Mutating a minibinder against an ATP-binding protein

The surface that the binder covered on its target, an ATP-binding protein, was a patch of beta strands and adjoining loops, offering both nonpolar side chains and exposed backbone. Nothing was tested at the bench: all structures and effects on binding were computed.

The target, possibly one domain of the full protein: MTKPAAPKRHLPTSPFKAPVAPAPKHFAVGDQVTHDMYGLGRVLGVEDGIAVLVDFGSSQMRILSPYSKMTKL

The starting binder, 80 residues long: SNLSKRERRAVRKMRRMFAKLIALLRRFLAEGRTISKATGQQYLDYIQELEQKYKNMPGAKKIIARAKREVLGLVALLLQ

The binder met this surface with two helices and the loop between them. Each mutant was built on the best design so far, called the template, and compared with it. Residues belong to the binder unless identified as the target's.

The first mutant, with phenylalanine in place of Tyr46, was predicted to bind about as tightly as the template. From the second helix, either ring rested against the target's Gln32, Leu40 and Leu73, suggesting that the hydroxyl added little. Tyrosine stayed.

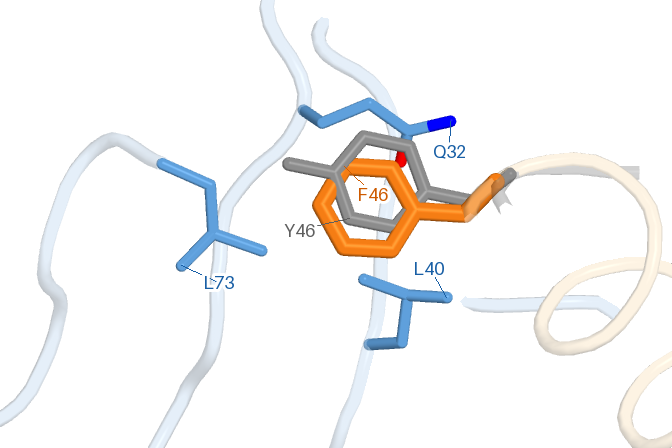
Phenylalanine (orange) in place of Tyr46 (gray), with the target's Gln32, Leu40 and Leu73 (blue). Throughout, dashed lines are the polar contacts of just the one model drawn; the discussion ignores those that don't recur across predictions.

Tyrosine in place of Ala38, also in the second helix, had no clear effect on modelled binding. Alanine had grazed the target's Gly57, and the much larger ring only skimmed the target's loop from Phe56 to Ser58. The binder shifted, gaining a hydrogen bond from Tyr43 to the target's Thr34 but losing the salt bridge from Glu49 to the target's Arg42. These changes may have cancelled out, and the template stood.

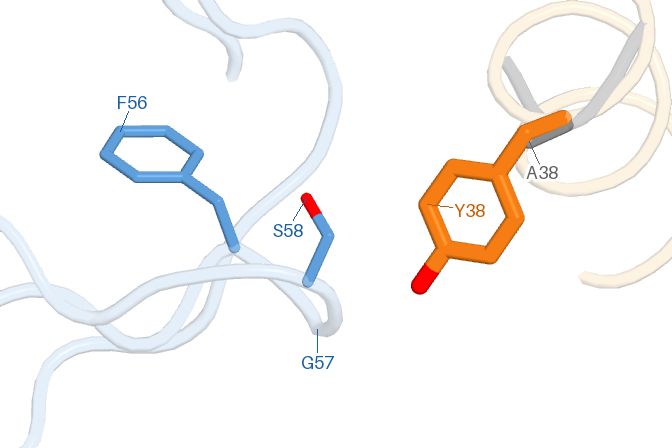
Tyrosine in place of Ala38 by the target's Phe56, Gly57 and Ser58, with the old binder overlaid on the new pose.

Given threonine in place of Ala38, the next mutant was expected to equal the template. Threonine found no lasting contact, so alanine's light touch on the target's Gly57 seemed dispensable. The mutation was not kept.

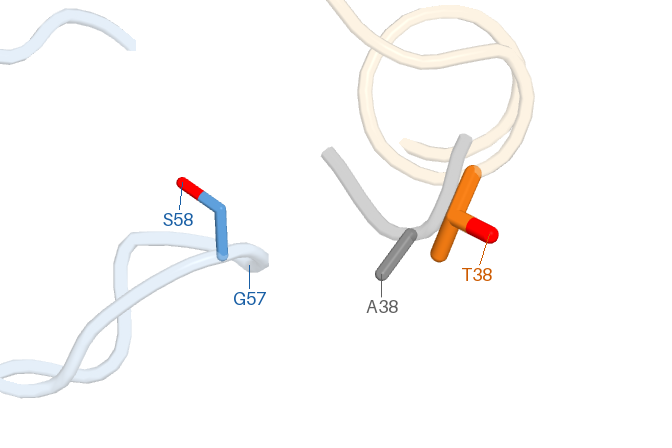
Threonine in place of Ala38, with the target's Gly57 and Ser58.

Arginine in place of Tyr43 made predicted binding weaker and was dropped. This second-helix tyrosine had lain against the target's Leu40 and hydrogen-bonded to its backbone. A flexible, charged side chain may be a poor substitute for a ring beside leucine, but the mutant could not be placed reliably on the target, leaving its contacts uncertain.

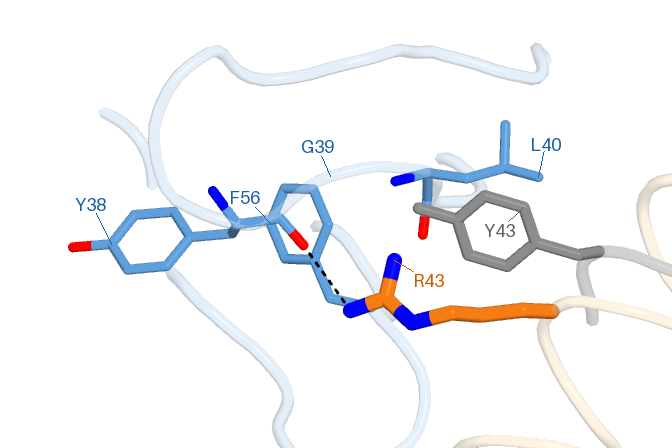
Arginine in place of Tyr43, with the target's Tyr38, Gly39, Leu40 and Phe56.

The mutant with glutamine in place of Ala38 was computed to bind about as well as the template, which was retained. Glutamine found no stable partner. The salt bridge between Glu49 and the target's Arg42 again disappeared without evident cost, hinting that it contributed little.

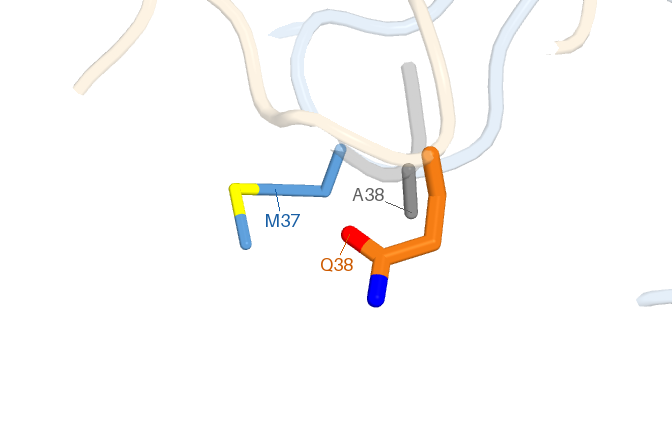
Glutamine in place of Ala38, with the target's Met37 and the old binder superimposed on the new pose.

Serine in place of Thr39 was predicted to be strongly favorable. Threonine, in the second helix, had hydrogen-bonded to the backbone of the target's Phe56. Serine kept that bond and added bonds to the backbone and side chain of the target's Ser58. Both residues carry a hydroxyl, but serine lacks the neighboring methyl group, which probably freed it to fit the target's loop more closely. This mutant became the template.

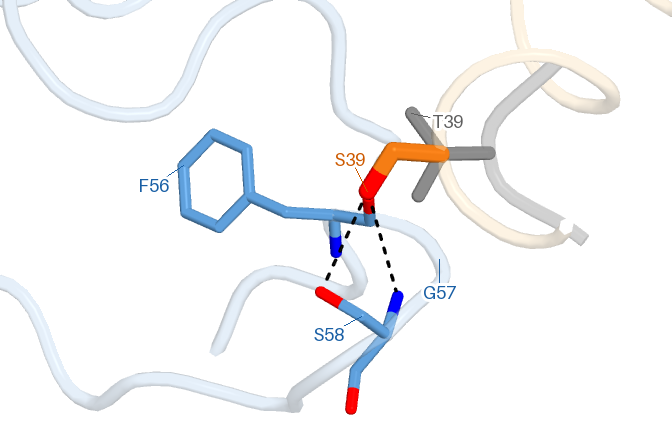
Serine in place of Thr39, with the target's Phe56, Gly57 and Ser58.

With arginine in place of Ala30, the binder was expected to match the new template. Neither side chain made sustained contact with the target from this first-helix position, so the added charge apparently had nothing to act on. Alanine remained.

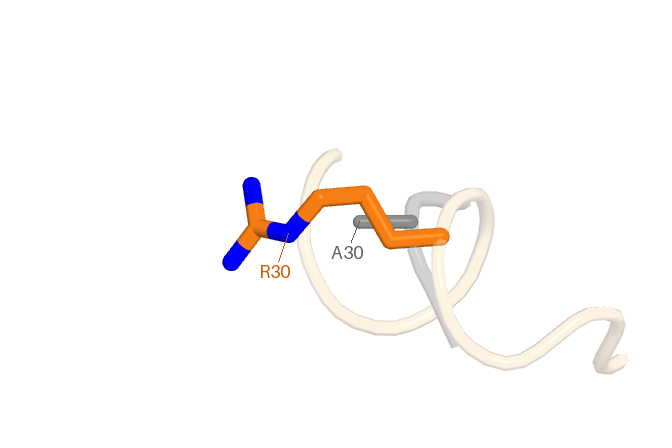
Arginine in place of Ala30, with no target residue near enough to draw.

Glycine in place of Arg27 weakened modelled binding and was discarded. Arginine had reached from the first helix to hydrogen-bond with the backbone of the target's Asp36, whereas glycine held no contact. Leu24 also lost touch with the target's Thr34, although Phe28 gained contact with the target's Met37. The missing bond was a likely cause, and glycine may also have loosened the helix.

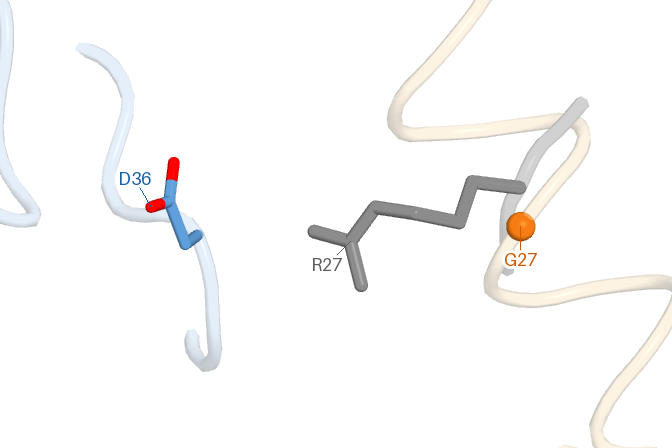
Glycine in place of Arg27, with the target's Asp36.

A mutant with phenylalanine in place of Tyr46, now alongside Ser39, was predicted to bind about as tightly as the template. The ring still covered the target's Gln32, Leu40 and Leu73, again implying that the hydroxyl was optional. The template did not change.

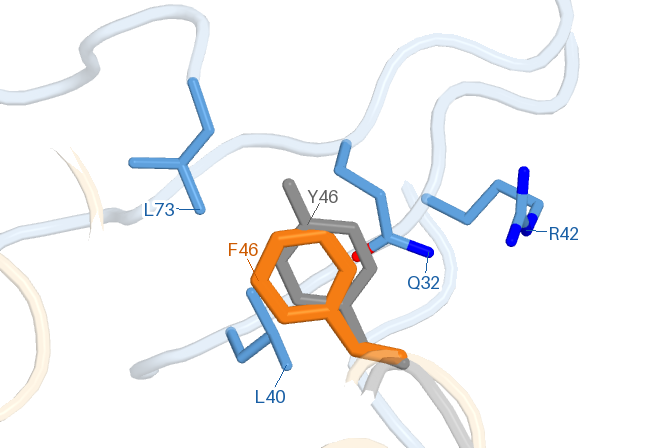
Phenylalanine in place of Tyr46, with the target's Gln32, Leu40, Arg42 and Leu73.

Histidine in place of Arg33, in the binder's loop, was computed to be neutral and was not adopted. Arginine's hydrogen bond to the backbone of the target's Met37 gave way to a faint contact from the shorter histidine. Phe28 settled against that same methionine, perhaps offsetting the loss.

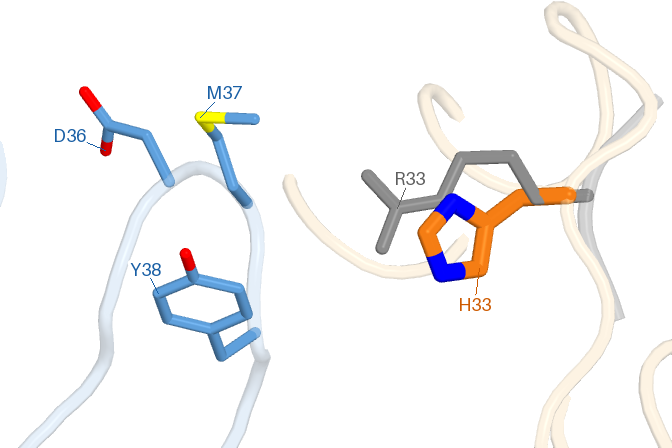
Histidine in place of Arg33, with the target's Asp36, Met37 and Tyr38.

Given isoleucine in place of Met17, the mutant was expected to surpass the template. Both side chains leaned from the first helix onto the target's Leu73, so the contacts alone did not explain the gain. Isoleucine is less flexible and may have given up less freedom on binding. Ile17 joined Ser39 in the template.

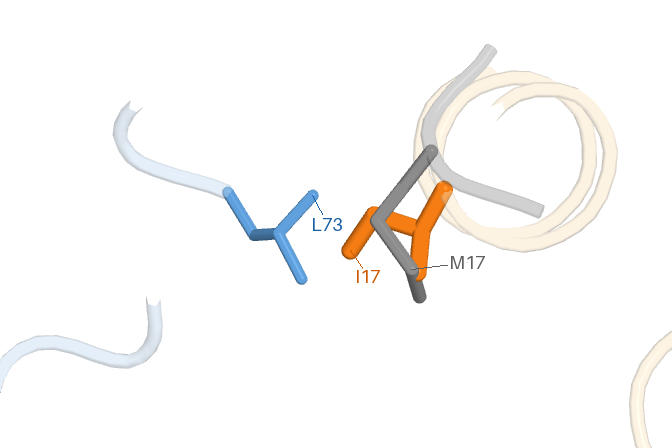
Isoleucine in place of Met17, with the target's Leu73.

Tyrosine in place of Glu49 left predicted binding essentially unchanged. The salt bridge from the second helix to the target's Arg42 vanished, and tyrosine formed nothing lasting instead, while Lys20 came to rest on the target's Thr71. The charge pair again looked expendable, as salt bridges exposed to water often are. Glutamate was retained.

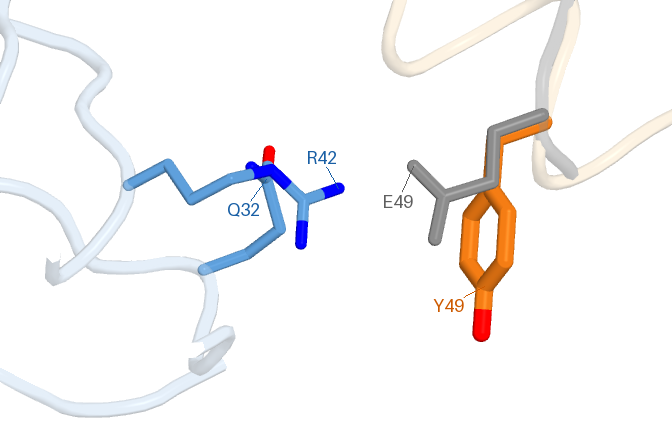
Tyrosine in place of Glu49, with the target's Gln32 and Arg42.

The mutant with tyrosine in place of Leu24 was predicted to bind far less tightly than the template. Leucine, in the first helix, had nestled against the target's Thr34, Asp36 and Gly39. Tyrosine met the target's Thr34 and Thr71 and hydrogen-bonded to its Asp36, but the binder moved. Arg27 and Arg33 lost their bonds to the target's backbone, and Phe28 left the target's Gly39. New contacts, including a salt bridge from Arg33 to the target's Asp36, evidently did not compensate. The ring was probably too bulky for this site, and leucine stayed.

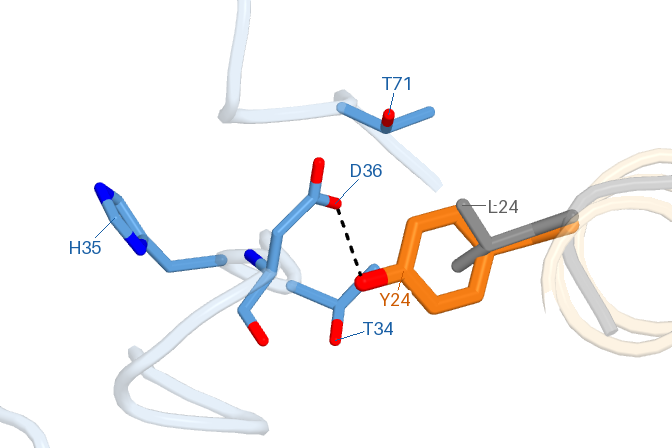
Tyrosine in place of Leu24 by the target's Thr34, His35, Asp36 and Thr71, with the old binder overlaid on the new pose.

Isoleucine in place of Lys20, together with valine in place of Gln42, was favorable for computed binding. In the first helix, lysine had only brushed the target's Thr71, Lys72 and Leu73, whereas isoleucine sat against its Thr34 and Leu73. In the second, glutamine had bonded to the backbone of the target's Asp55 and lain along its Phe56 and Gly57, whereas valine engaged its Leu40. Leu21 also reached that leucine, and Arg16 gained a hydrogen bond to the backbone of the target's Lys72. Better nonpolar coverage plausibly helped, though neither mutation could be credited alone. Both entered the template.

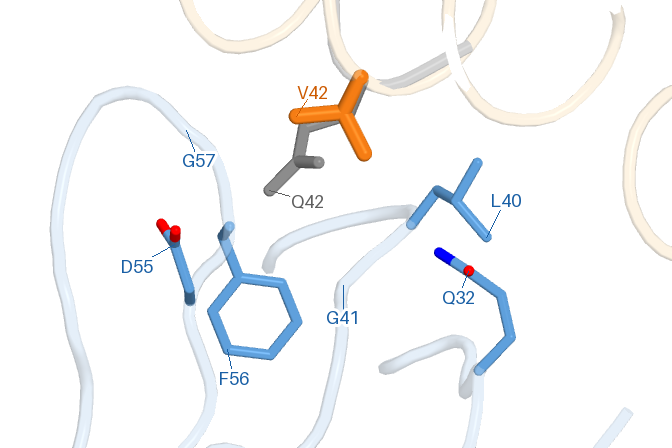
Valine in place of Gln42, with target residues including Leu40, Asp55, Phe56 and Gly57.

Given valine in place of Ser36 and serine in place of Val42, the mutant was expected to fall far short of the template. Ser36, in the loop, had lightly touched the target's Ser58, while valine there had no steady partner. Ser42 exchanged nonpolar contact with the target's Leu40 for a hydrogen bond to its backbone. The binder shifted, and although Tyr43 bonded to the target's Thr34, Arg16, Leu21 and Leu24 lost their respective contacts with the target's Lys72, Leu40 and Asp36. Uncovering the target's Leu40 may have been costly, but the mutations were not tried separately. Neither was kept.

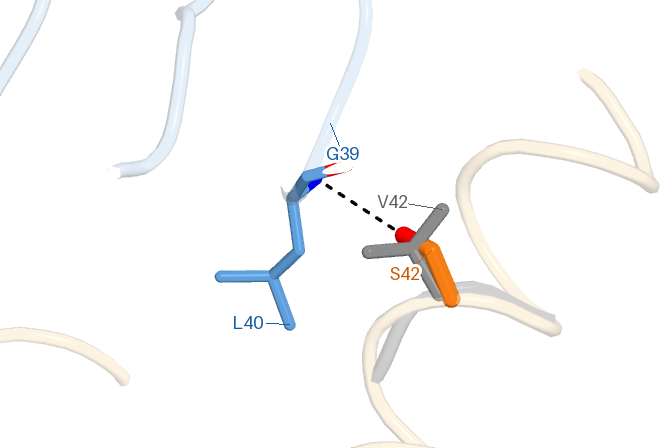
Serine in place of Val42 by the target's Gly39 and Leu40, with the old binder superimposed on the new pose.

Threonine in place of Ala38, combined with leucine in place of Ser39, made predicted binding weaker. Ala38 by now fitted against the target's Gly57 and Ser58, while threonine scarcely reached the latter. Leucine, having no hydroxyl, lost serine's hydrogen bonds to the target's Phe56 and Ser58. Elsewhere, Arg27 gained a salt bridge with the target's Asp36, and Leu21 parted from the target's Leu40. Because Thr38 alone had been neutral on an earlier template, leucine was the likelier cause. Both were set aside.

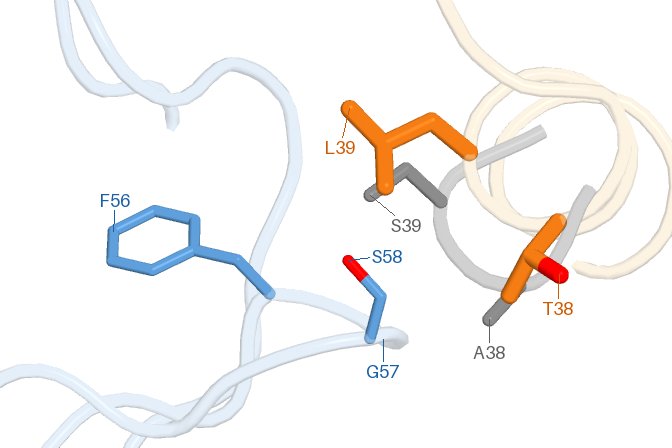
Threonine in place of Ala38 and leucine in place of Ser39, with the target's Phe56, Gly57 and Ser58.

The mutant with phenylalanine in place of Tyr43 was modelled as binding about as tightly as the template. It lost the hydrogen bond to the backbone of the target's Leu40 but kept its ring against that residue. Set beside the arginine result, this suggested that the ring mattered more than the bond. Tyrosine remained.

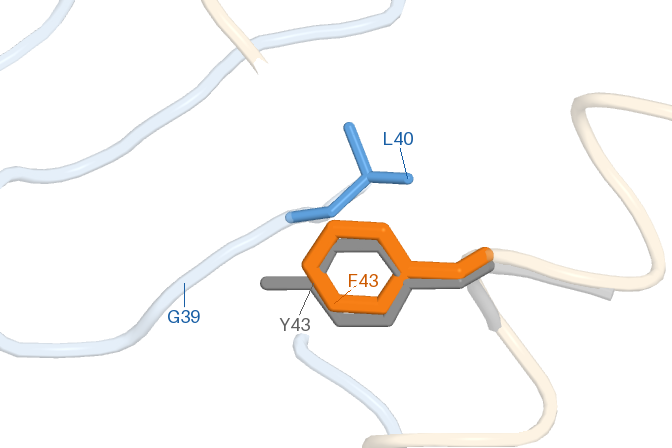
Phenylalanine in place of Tyr43, with the target's Gly39 and Leu40.

The best design overall carried isoleucine in place of both Met17 and Lys20, serine in place of Thr39 and valine in place of Gln42. It was predicted to bind far better than the starting binder, with a confidently modelled interface.

Its sequence: SNLSKRERRAVRKMRRIFAILIALLRRFLAEGRTISKASGQVYLDYIQELEQKYKNMPGAKKIIARAKREVLGLVALLLQ

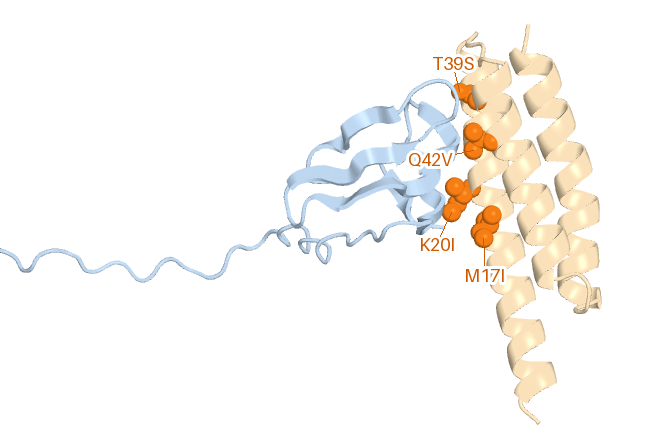
The whole final complex, with the target pale blue, the binder pale orange and the side chains that differ from the start as orange spheres.

Taken together, the predictions favored nonpolar cover over the target's Thr34, Leu40 and Leu73. This came from Ile17, Leu21, Leu24 and the jointly introduced Ile20 and Val42, along with rings at positions 43 and 46, where tyrosine or phenylalanine served. Around that core, they favored a small hydroxyl-bearing residue, Ser39, to bond with the target's Phe56 and Ser58, and the long Arg27 to reach the backbone of its Asp36. Binder positions 30, 33, 38 and 49 tolerated the single mutations tried. The changes to avoid, on these predictions, were a bulky ring at 24, glycine at 27, arginine at 43, valine at 36 paired with serine at 42, and probably leucine at 39.